The target is an addiction module toxin from Nitrospira.

Target sequence: MSYSVLLAPPAERQLRSFPSVIQKRLVKRIKALQNDPRSPGVKKLAGKDDLYRIREGDYRIIYMIRNTDLVILILKIGDRKEVYR

Starting binder sequence: DIYIEMIMEVENDEEIRRVLRDRLRKFREGDRSKLNALALIYTLYRIMQANPSIKKLVVRIHFPDGEVKEIDLSKAGSNDEAWDAIQQIFGDVQ

Backbone model:
């Protein structure tokens, strides 16, 4: 049983703004989450919310996991300099 | 904790009615934070987009302070419009 992945509109726009090679790498990393949303390399972010981060090169993907619904919602994708907007 | 009610109009698709009710039930039984509520509602919107049998989908959101807000997901004209409306209900969660 695998997770469904949804991109929030801001994350989708961020993804589309990157060069094609970077888009493909990010999509591949995001698809891997469907099978293992808490794989090694995933970091749970400190704070009040149950947010997670993965890295792909210089890029960070911020997401949340809904285990009950089997949904991963990608909230933000950005260069390391563009943290949490 | 956030409490959510749902009003749906679904034509000839008992499976989809069951899917929608199950997702709401799972939310009610789990983590009812603002972030999870936001995620649930956007998920419901995306399910509605993917399933033409869903003709109307309204959610009513009850906040701990007694505030009640409502959104008709079937009236959003785009993913951006839906997301923006949902975000306005919960404020900045990011």
């Amino acid at each position: 049983m695998s997770y469904s992945v949804l991109l929030a509109p801001p994350a989708e726009r961020q993804l589309r703004s990157f060069p094609s090679v970077i888009q493909k790498r990010l999509v591949k990393r995001i698809k891997a989450l469907q099978n293992d949303p808490r794989s090694p390399g995933v970091k749970k972010l400190a704070g009040k919310d149950d947010l997670y981060r993965i890295r792909e090169g210089d890029y960070r993907i911020i997401y949340m996991i809904r285990n009950t619904d089997l949904v991963i919602l990608i909230l933000k994708i950005g260069d390391r300099k563009e943290v949490y907007r | 904790d956030i409490y959510i009610e749902m009003i749906m109009e679904v034509e000839n698709d008992e499976e989809i009615r069951r899917v929608l009710r199950d997702r709401l039930r799972k939310f009610r039984e789990g983590d009812r934070s603002k972030l999870n509520a936001l995620a649930l509602i956007y998920t419901l919107y995306r399910i509605m987009q993917a399933n033409p049998s869903i003709k109307k989908l309204v959610v009513r959101i009850h906040f701990p302070d007694g505030e009640v807000k409502e959104i008709d997901l079937s009236k959003a004209g785009s993913n951006d419009e839906a997301w923006d409306a949902i975000q306005q209900i919960f404020g900045d969660v990011q």

All structures and changes in binding described here are computed by a model that evaluates predicted interfaces, and none is measured.

## Candidate 1

What does N36Y/L40E do in helix 2 of the starting binder, our first template? Predicted binding is far weaker, with no reliable placement on the target. The backbone hydrogen bond between N36 and target R66 may be disturbed by tyrosine's bulk, while glutamate could repel target D69, which L40 grazed.

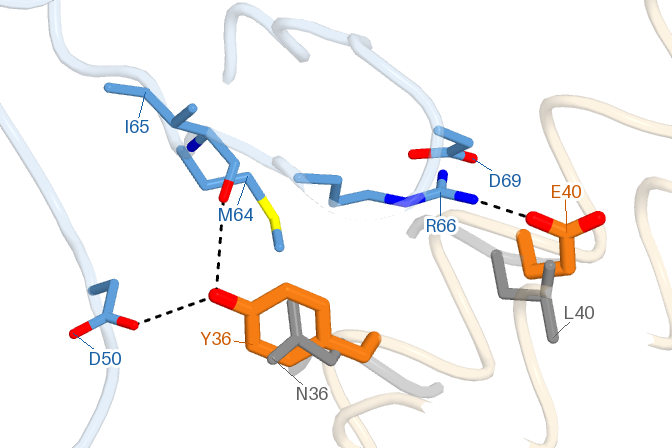
N36Y/L40E near target R66 and D69, with old side chains gray, new ones orange and target residues blue. Dashes in these pictures mark polar contacts in a single prediction; the text follows the consensus of the predictions, so the two can differ.

## Candidate 2

How does A39Q/L40D fare in the same helix? Predicted affinity is much lower, and the pose is uncertain. A39 nestles against target M64 and R66, where glutamine may not fit, and aspartate again brings negative charge toward target D69.

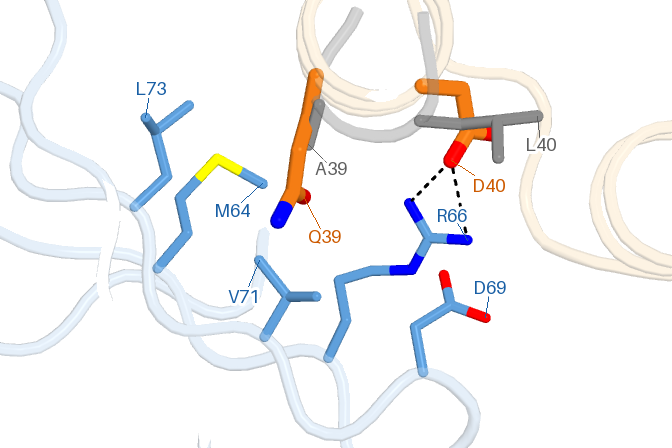
A39Q/L40D near target M64, R66 and D69.

## Candidate 3

What about E11V/L40F? Predicted binding is about the same, so the template stays. Binder position 11, in strand 1, makes no lasting target contact either way. F40 rests on target R66 more fully than leucine did, but this may be offset as binder R23 loses its packing and backbone hydrogen bond with target D69, and binder T43 leaves target L6.

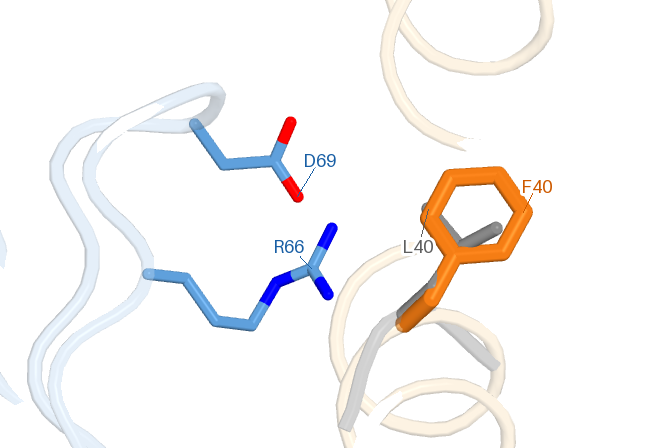
L40F beside target R66 and D69.

## Candidate 4

What follows from N36I/L40G/N79D? The modelled interaction gets far weaker, and no convincing complex forms. Branched isoleucine and flexible glycine could unsettle helix 2 where it meets target R66. N79, in helix 3, only brushed target P9, though its replacement may also contribute.

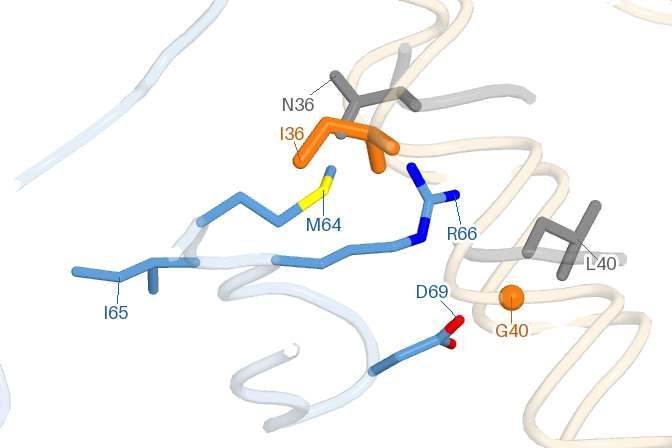
N36I/L40G near target M64, R66 and D69.

## Candidate 5

How does R23M/L35M/A39L compare? It is predicted to impair binding. In helix 1, methionine gives up R23's salt bridge and backbone hydrogen bond to target D69. M35 keeps target L51 and M64 but loses D49. L39 additionally reaches target L73, and binder K26 gains a hydrogen bond to the target's T68 backbone, but these gains seem too small to compensate.

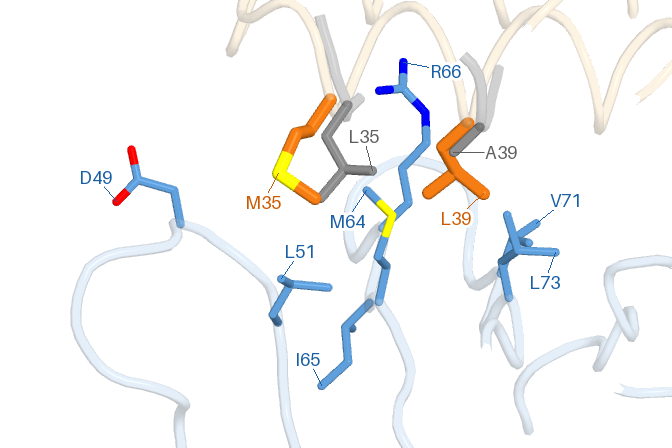
A39L/L35M among target D49, L51, M64, R66 and L73.

## Candidate 6

What happens with A39W/N79M/D80Q? These replacements are expected to hurt badly, leaving the binder's position unresolved. Tryptophan may crowd target M64 and R66, and neutral glutamine cannot reproduce the salt bridge from D80, in helix 3, to target R13.

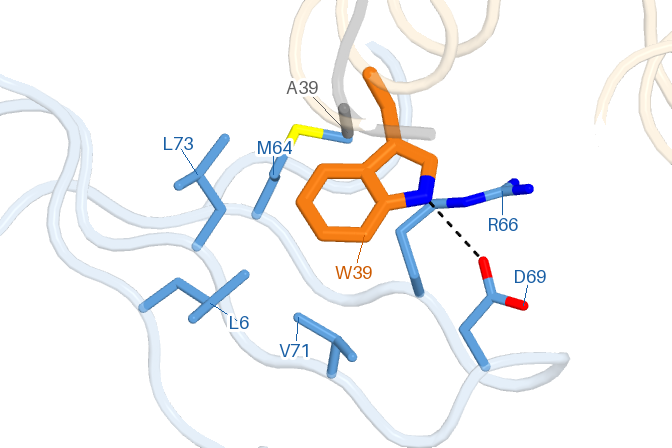
A39W near target M64, R66 and L73.

## Candidate 7

And A39R/D80S? Predicted affinity falls sharply, and the model cannot place the binder with confidence. Arginine puts bulk and like charge beside target R66, while serine removes the charge that paired with target R13. Either could be responsible.

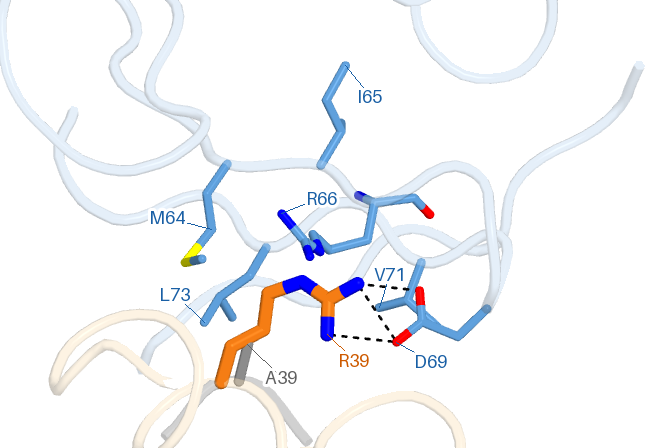
A39R near target M64 and R66.

## Candidate 8

What is the effect of R46W/W83K/Q94H? Predicted binding is much weaker, with no trustworthy pose. In helix 3, W83 covers target A8, P9, P10 and L73, a nonpolar patch that probably suits lysine poorly. R46's contact with target L6 is also at stake, whereas terminal Q94 only skimmed target L51 and L75.

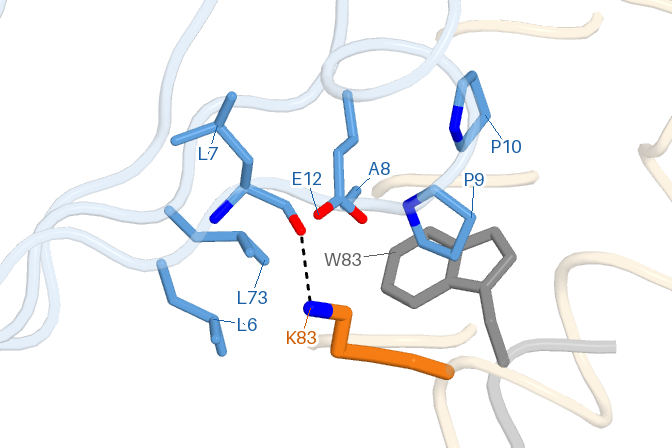
W83K near target A8, P9, P10 and L73.

## Candidate 9

How does Y3P/N12G/L40F do? It is predicted to improve binding and becomes the template. F40 leans on target R66, although the binder loses packing between R23 and target D69 and between A39 and target R66. Loop positions 3 and 12 have no steady target contacts before or after. Since L40F brought no gain alongside E11V, the contacts leave this improvement unexplained.

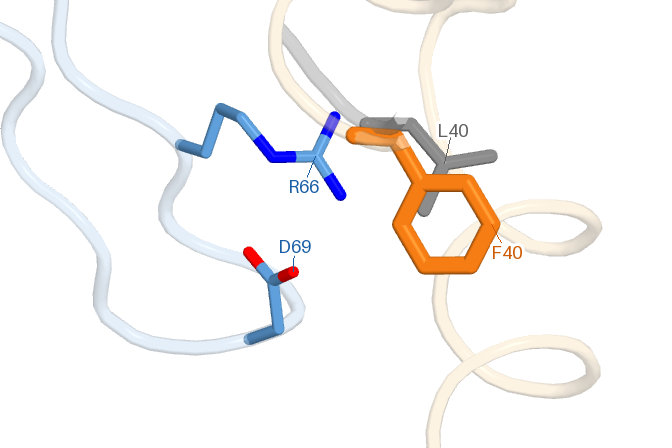
L40F next to target R66 and D69.

## Candidate 10

What does D31N/L44R change? Predicted affinity is higher, and both replacements enter the template. Neither old residue engaged the target steadily. Now N31, in a loop, hydrogen-bonds to target D49 and the K48 backbone, while R44, in helix 2, forms a salt bridge with target D69. Binder S33 and R23 gain hydrogen bonds to target D49 and T68, respectively, though T43 leaves target L6 and W83 leaves target L73. Removing an acid near one target aspartate and adding a base near another plausibly both help.

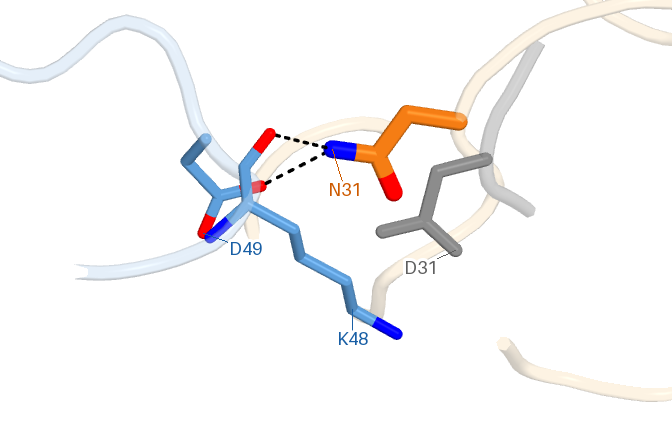
D31N near target K48 and D49, with the old binder laid onto the new pose.

## Candidate 11

Where does N31S/R44Y lead? The modelled interaction gets much weaker. Serine, perhaps too short, loses N31's hold on target K48 and D49. Tyrosine offers target D69 a hydrogen bond in place of the salt bridge, and binder R23, Y42 and T43 also lose packing. Amide reach and positive charge may both matter here.

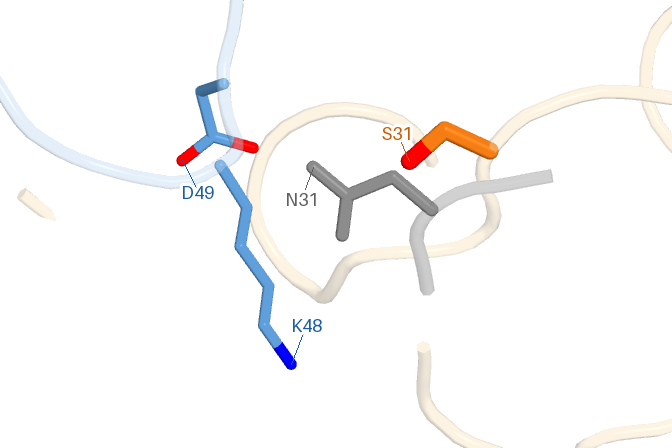
N31S near target K48 and D49.

## Candidate 12

What comes of N36L/F40K? Predicted binding is far weaker, and the binder shifts. Leucine cannot make N36's hydrogen bond to target R66 and settles against target D49, L51 and M64. K40 merely grazes target D50 and M64. Binder R32 finds new packing, but R23 loses target T68 and D69, and E15 approaches the like-charged target D49.

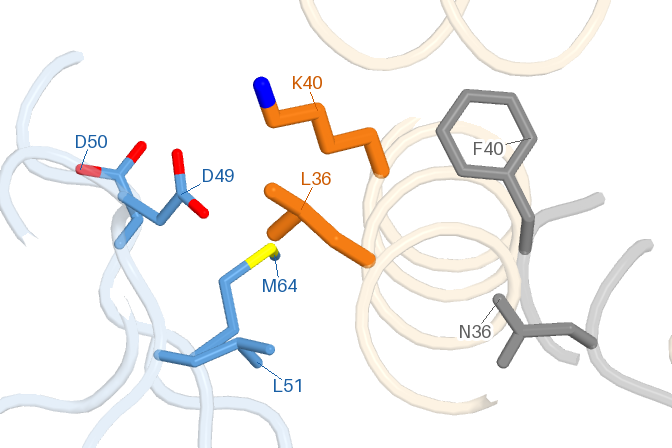
N36L/F40K near target D49, D50, L51 and M64, with the old binder laid onto the new pose.

## Candidate 13

How about N36L/W83Y? This pair is predicted to impair binding severely. Y83 retains tryptophan's contacts with target A8, P9 and P10, but L36 trades the hydrogen bond to target R66 for contact with D49. Again the pose moves and binder R23 leaves target T68 and D69, which makes the shared N36L the likelier cause.

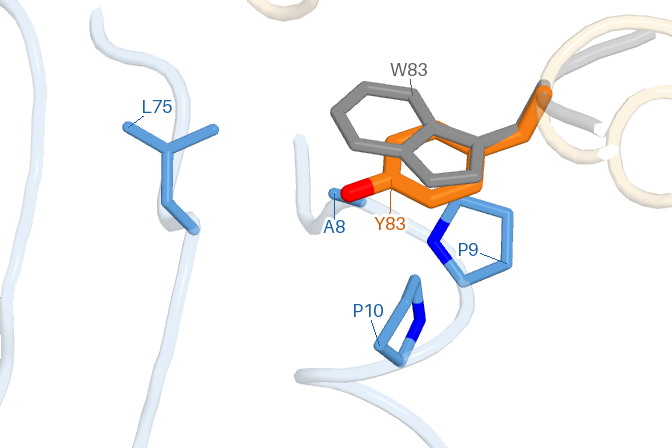
W83Y beside target A8, P9 and P10.

## Candidate 14

What does D1K/L35I/Y42R produce? Predicted affinity is far lower, with no dependable arrangement of the chains. L35 fits among target D49, L51, M64 and L75, where isoleucine's different branching may interfere. Arginine removes Y42's ring from target P9 and L73, and K1 could repel target K48, which D1 lightly touched.

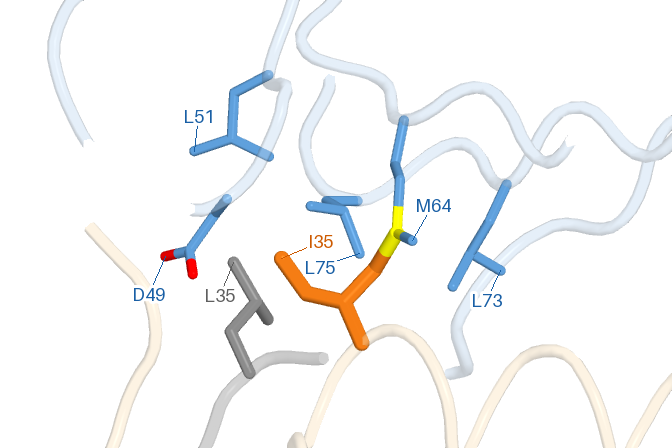
L35I among target D49, L51, M64 and L75.

## Candidate 15

What results from A39V/R44K/W83R? The combination is expected to hurt greatly, and its pose is unreliable. Lysine preserves the charge facing target D69, so suspicion falls more on valine crowding target M64 and R66, or on arginine replacing the ring over target A8, P9 and P10.

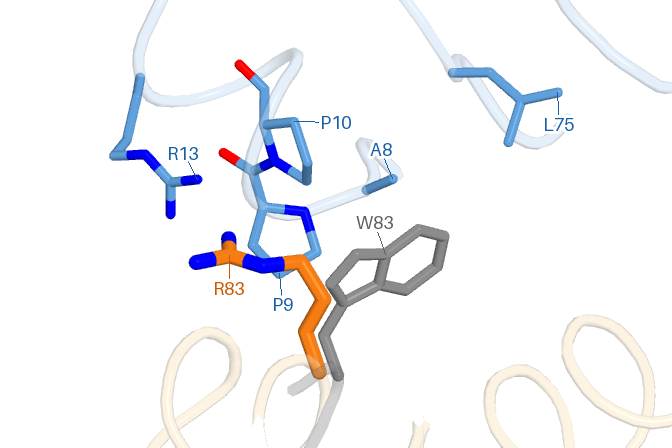
W83R near target P9, P10 and R13, with the variant laid onto the earlier design's pose.

## Candidate 16

How does Y42S/D80I perform? Predicted binding weakens drastically, and the model finds no convincing fit. Serine is probably too small to cover target P9 and L73 as Y42 did, and isoleucine cannot form D80's salt bridge with target R13.

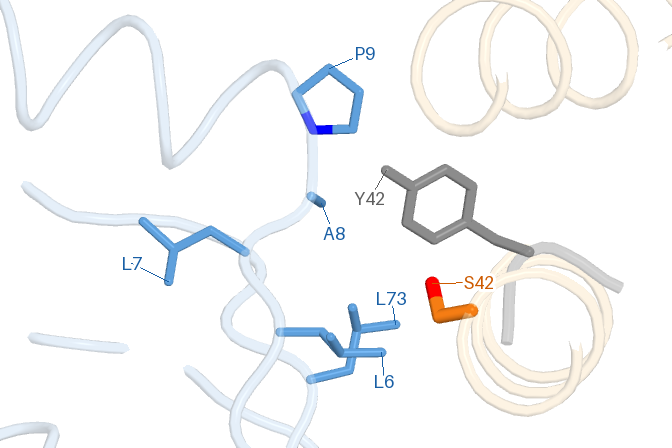
Y42S near target P9 and L73.

## Candidate 17

What does F27W/D84N bring? The modelled interaction gets stronger, making this the template. Neither position 27, in helix 1, nor 84, in helix 3, touches the target consistently before or after. Contacts do not explain the gain, which might reflect the binder's own packing or charge.

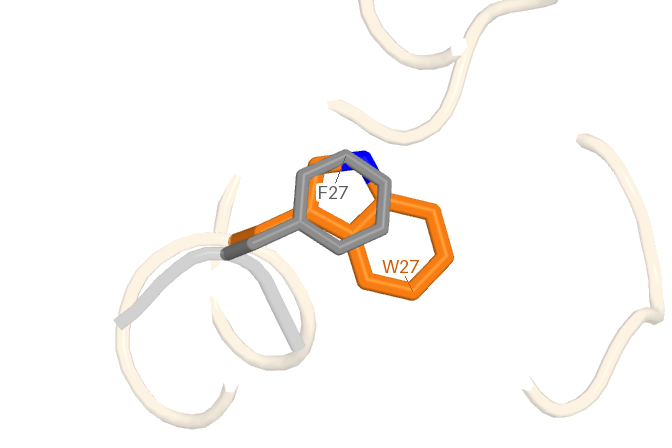
F27W, with no target residue close enough to be drawn.

## Candidate 18

What is the outcome of I4L/T43I? Predicted affinity is lower. Loop position 4 remains without steady target contact. In helix 2, I43 keeps threonine's contacts with target D69 and V71 and adds R66, but binder Y42 loses target L73 and binder I47 loses target D69. The larger side chain may displace its neighbors.

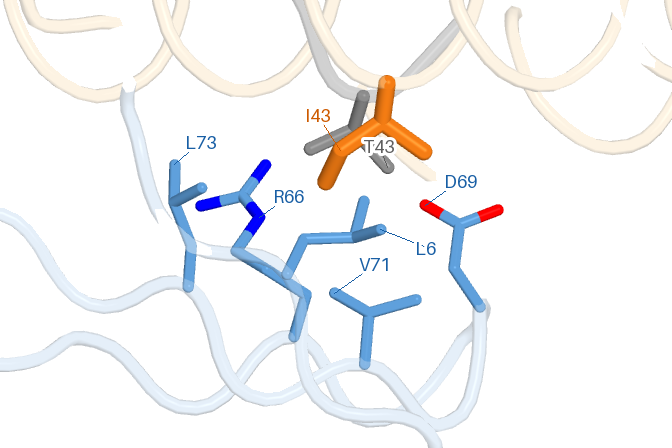
T43I among target R66, D69 and V71.

## Candidate 19

And T43I/I47K? The pair is expected to hurt, so the template stands. I43 again reaches target R66, K47 turns isoleucine's contact with target D69 into a salt bridge, and binder N36 gains a hydrogen bond to target D49. However, binder R23 loses target T68 and D69, so lysine may simply compete for the same acid. T43I appears in both weakened candidates but is never tested alone.

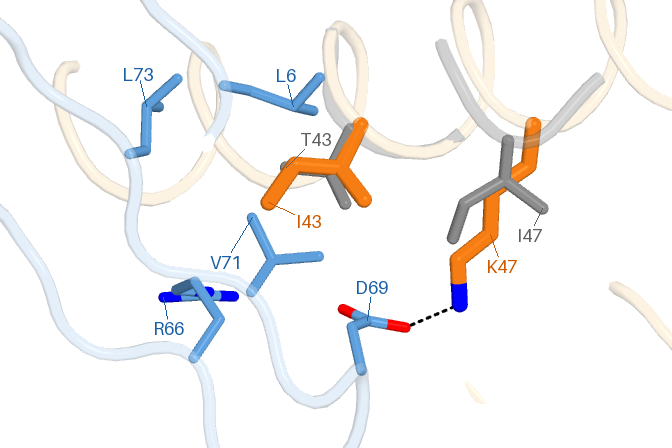
T43I/I47K near target R66, D69 and V71.

## The design and its target

The best design is candidate 17, carrying Y3P/N12G/F27W/D31N/L40F/L44R/D84N. Its interface is confidently modelled, and its predicted binding is far stronger than the starting binder's.

Final binder sequence: DIPIEMIMEVEGDEEIRRVLRDRLRKWREGNRSKLNALAFIYTRYRIMQANPSIKKLVVRIHFPDGEVKEIDLSKAGSNDEAWNAIQQIFGDVQ

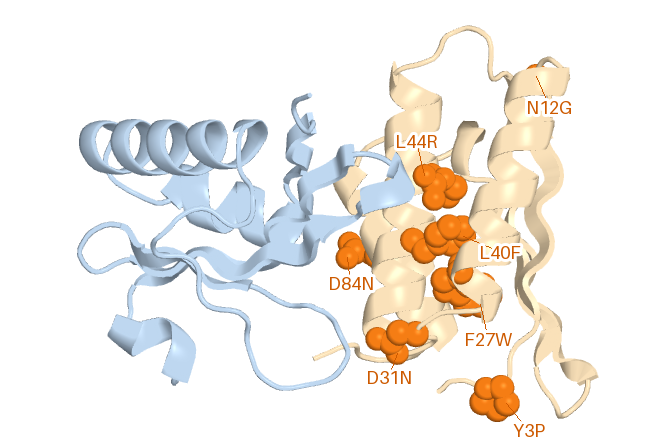
The whole final complex, with the target pale blue, the binder pale orange and side chains that differ from the start as orange spheres.

Because replacements came in groups, preferences at single positions are inferences. At the center, the predictions favor nonpolar side chains that match the target's shape: binder L35 against target L51, M64 and L75, small A39 against M64 and R66, and the rings of Y42 and W83 around the target's proline patch at P9 and P10. Modest T43 suits target D69 and V71, while binder R46 and I47 rest against target L6 and D69, respectively.

Around that center, they favor complementary polar groups. Binder R23 and R44 supply positive charge to target D69, and D80 supplies negative charge to target R13. Binder N36 hydrogen-bonds to target R66, and N31 and S33 engage the target's K48–D49 loop.

The predictions argue against enlarging binder position 39 or 43, making 36 hydrophobic, putting an acid at 40, removing the rings at 42 and 83, or neutralizing 80. They also disfavor new contacts that come at the cost of R23's hold on target T68 and D69.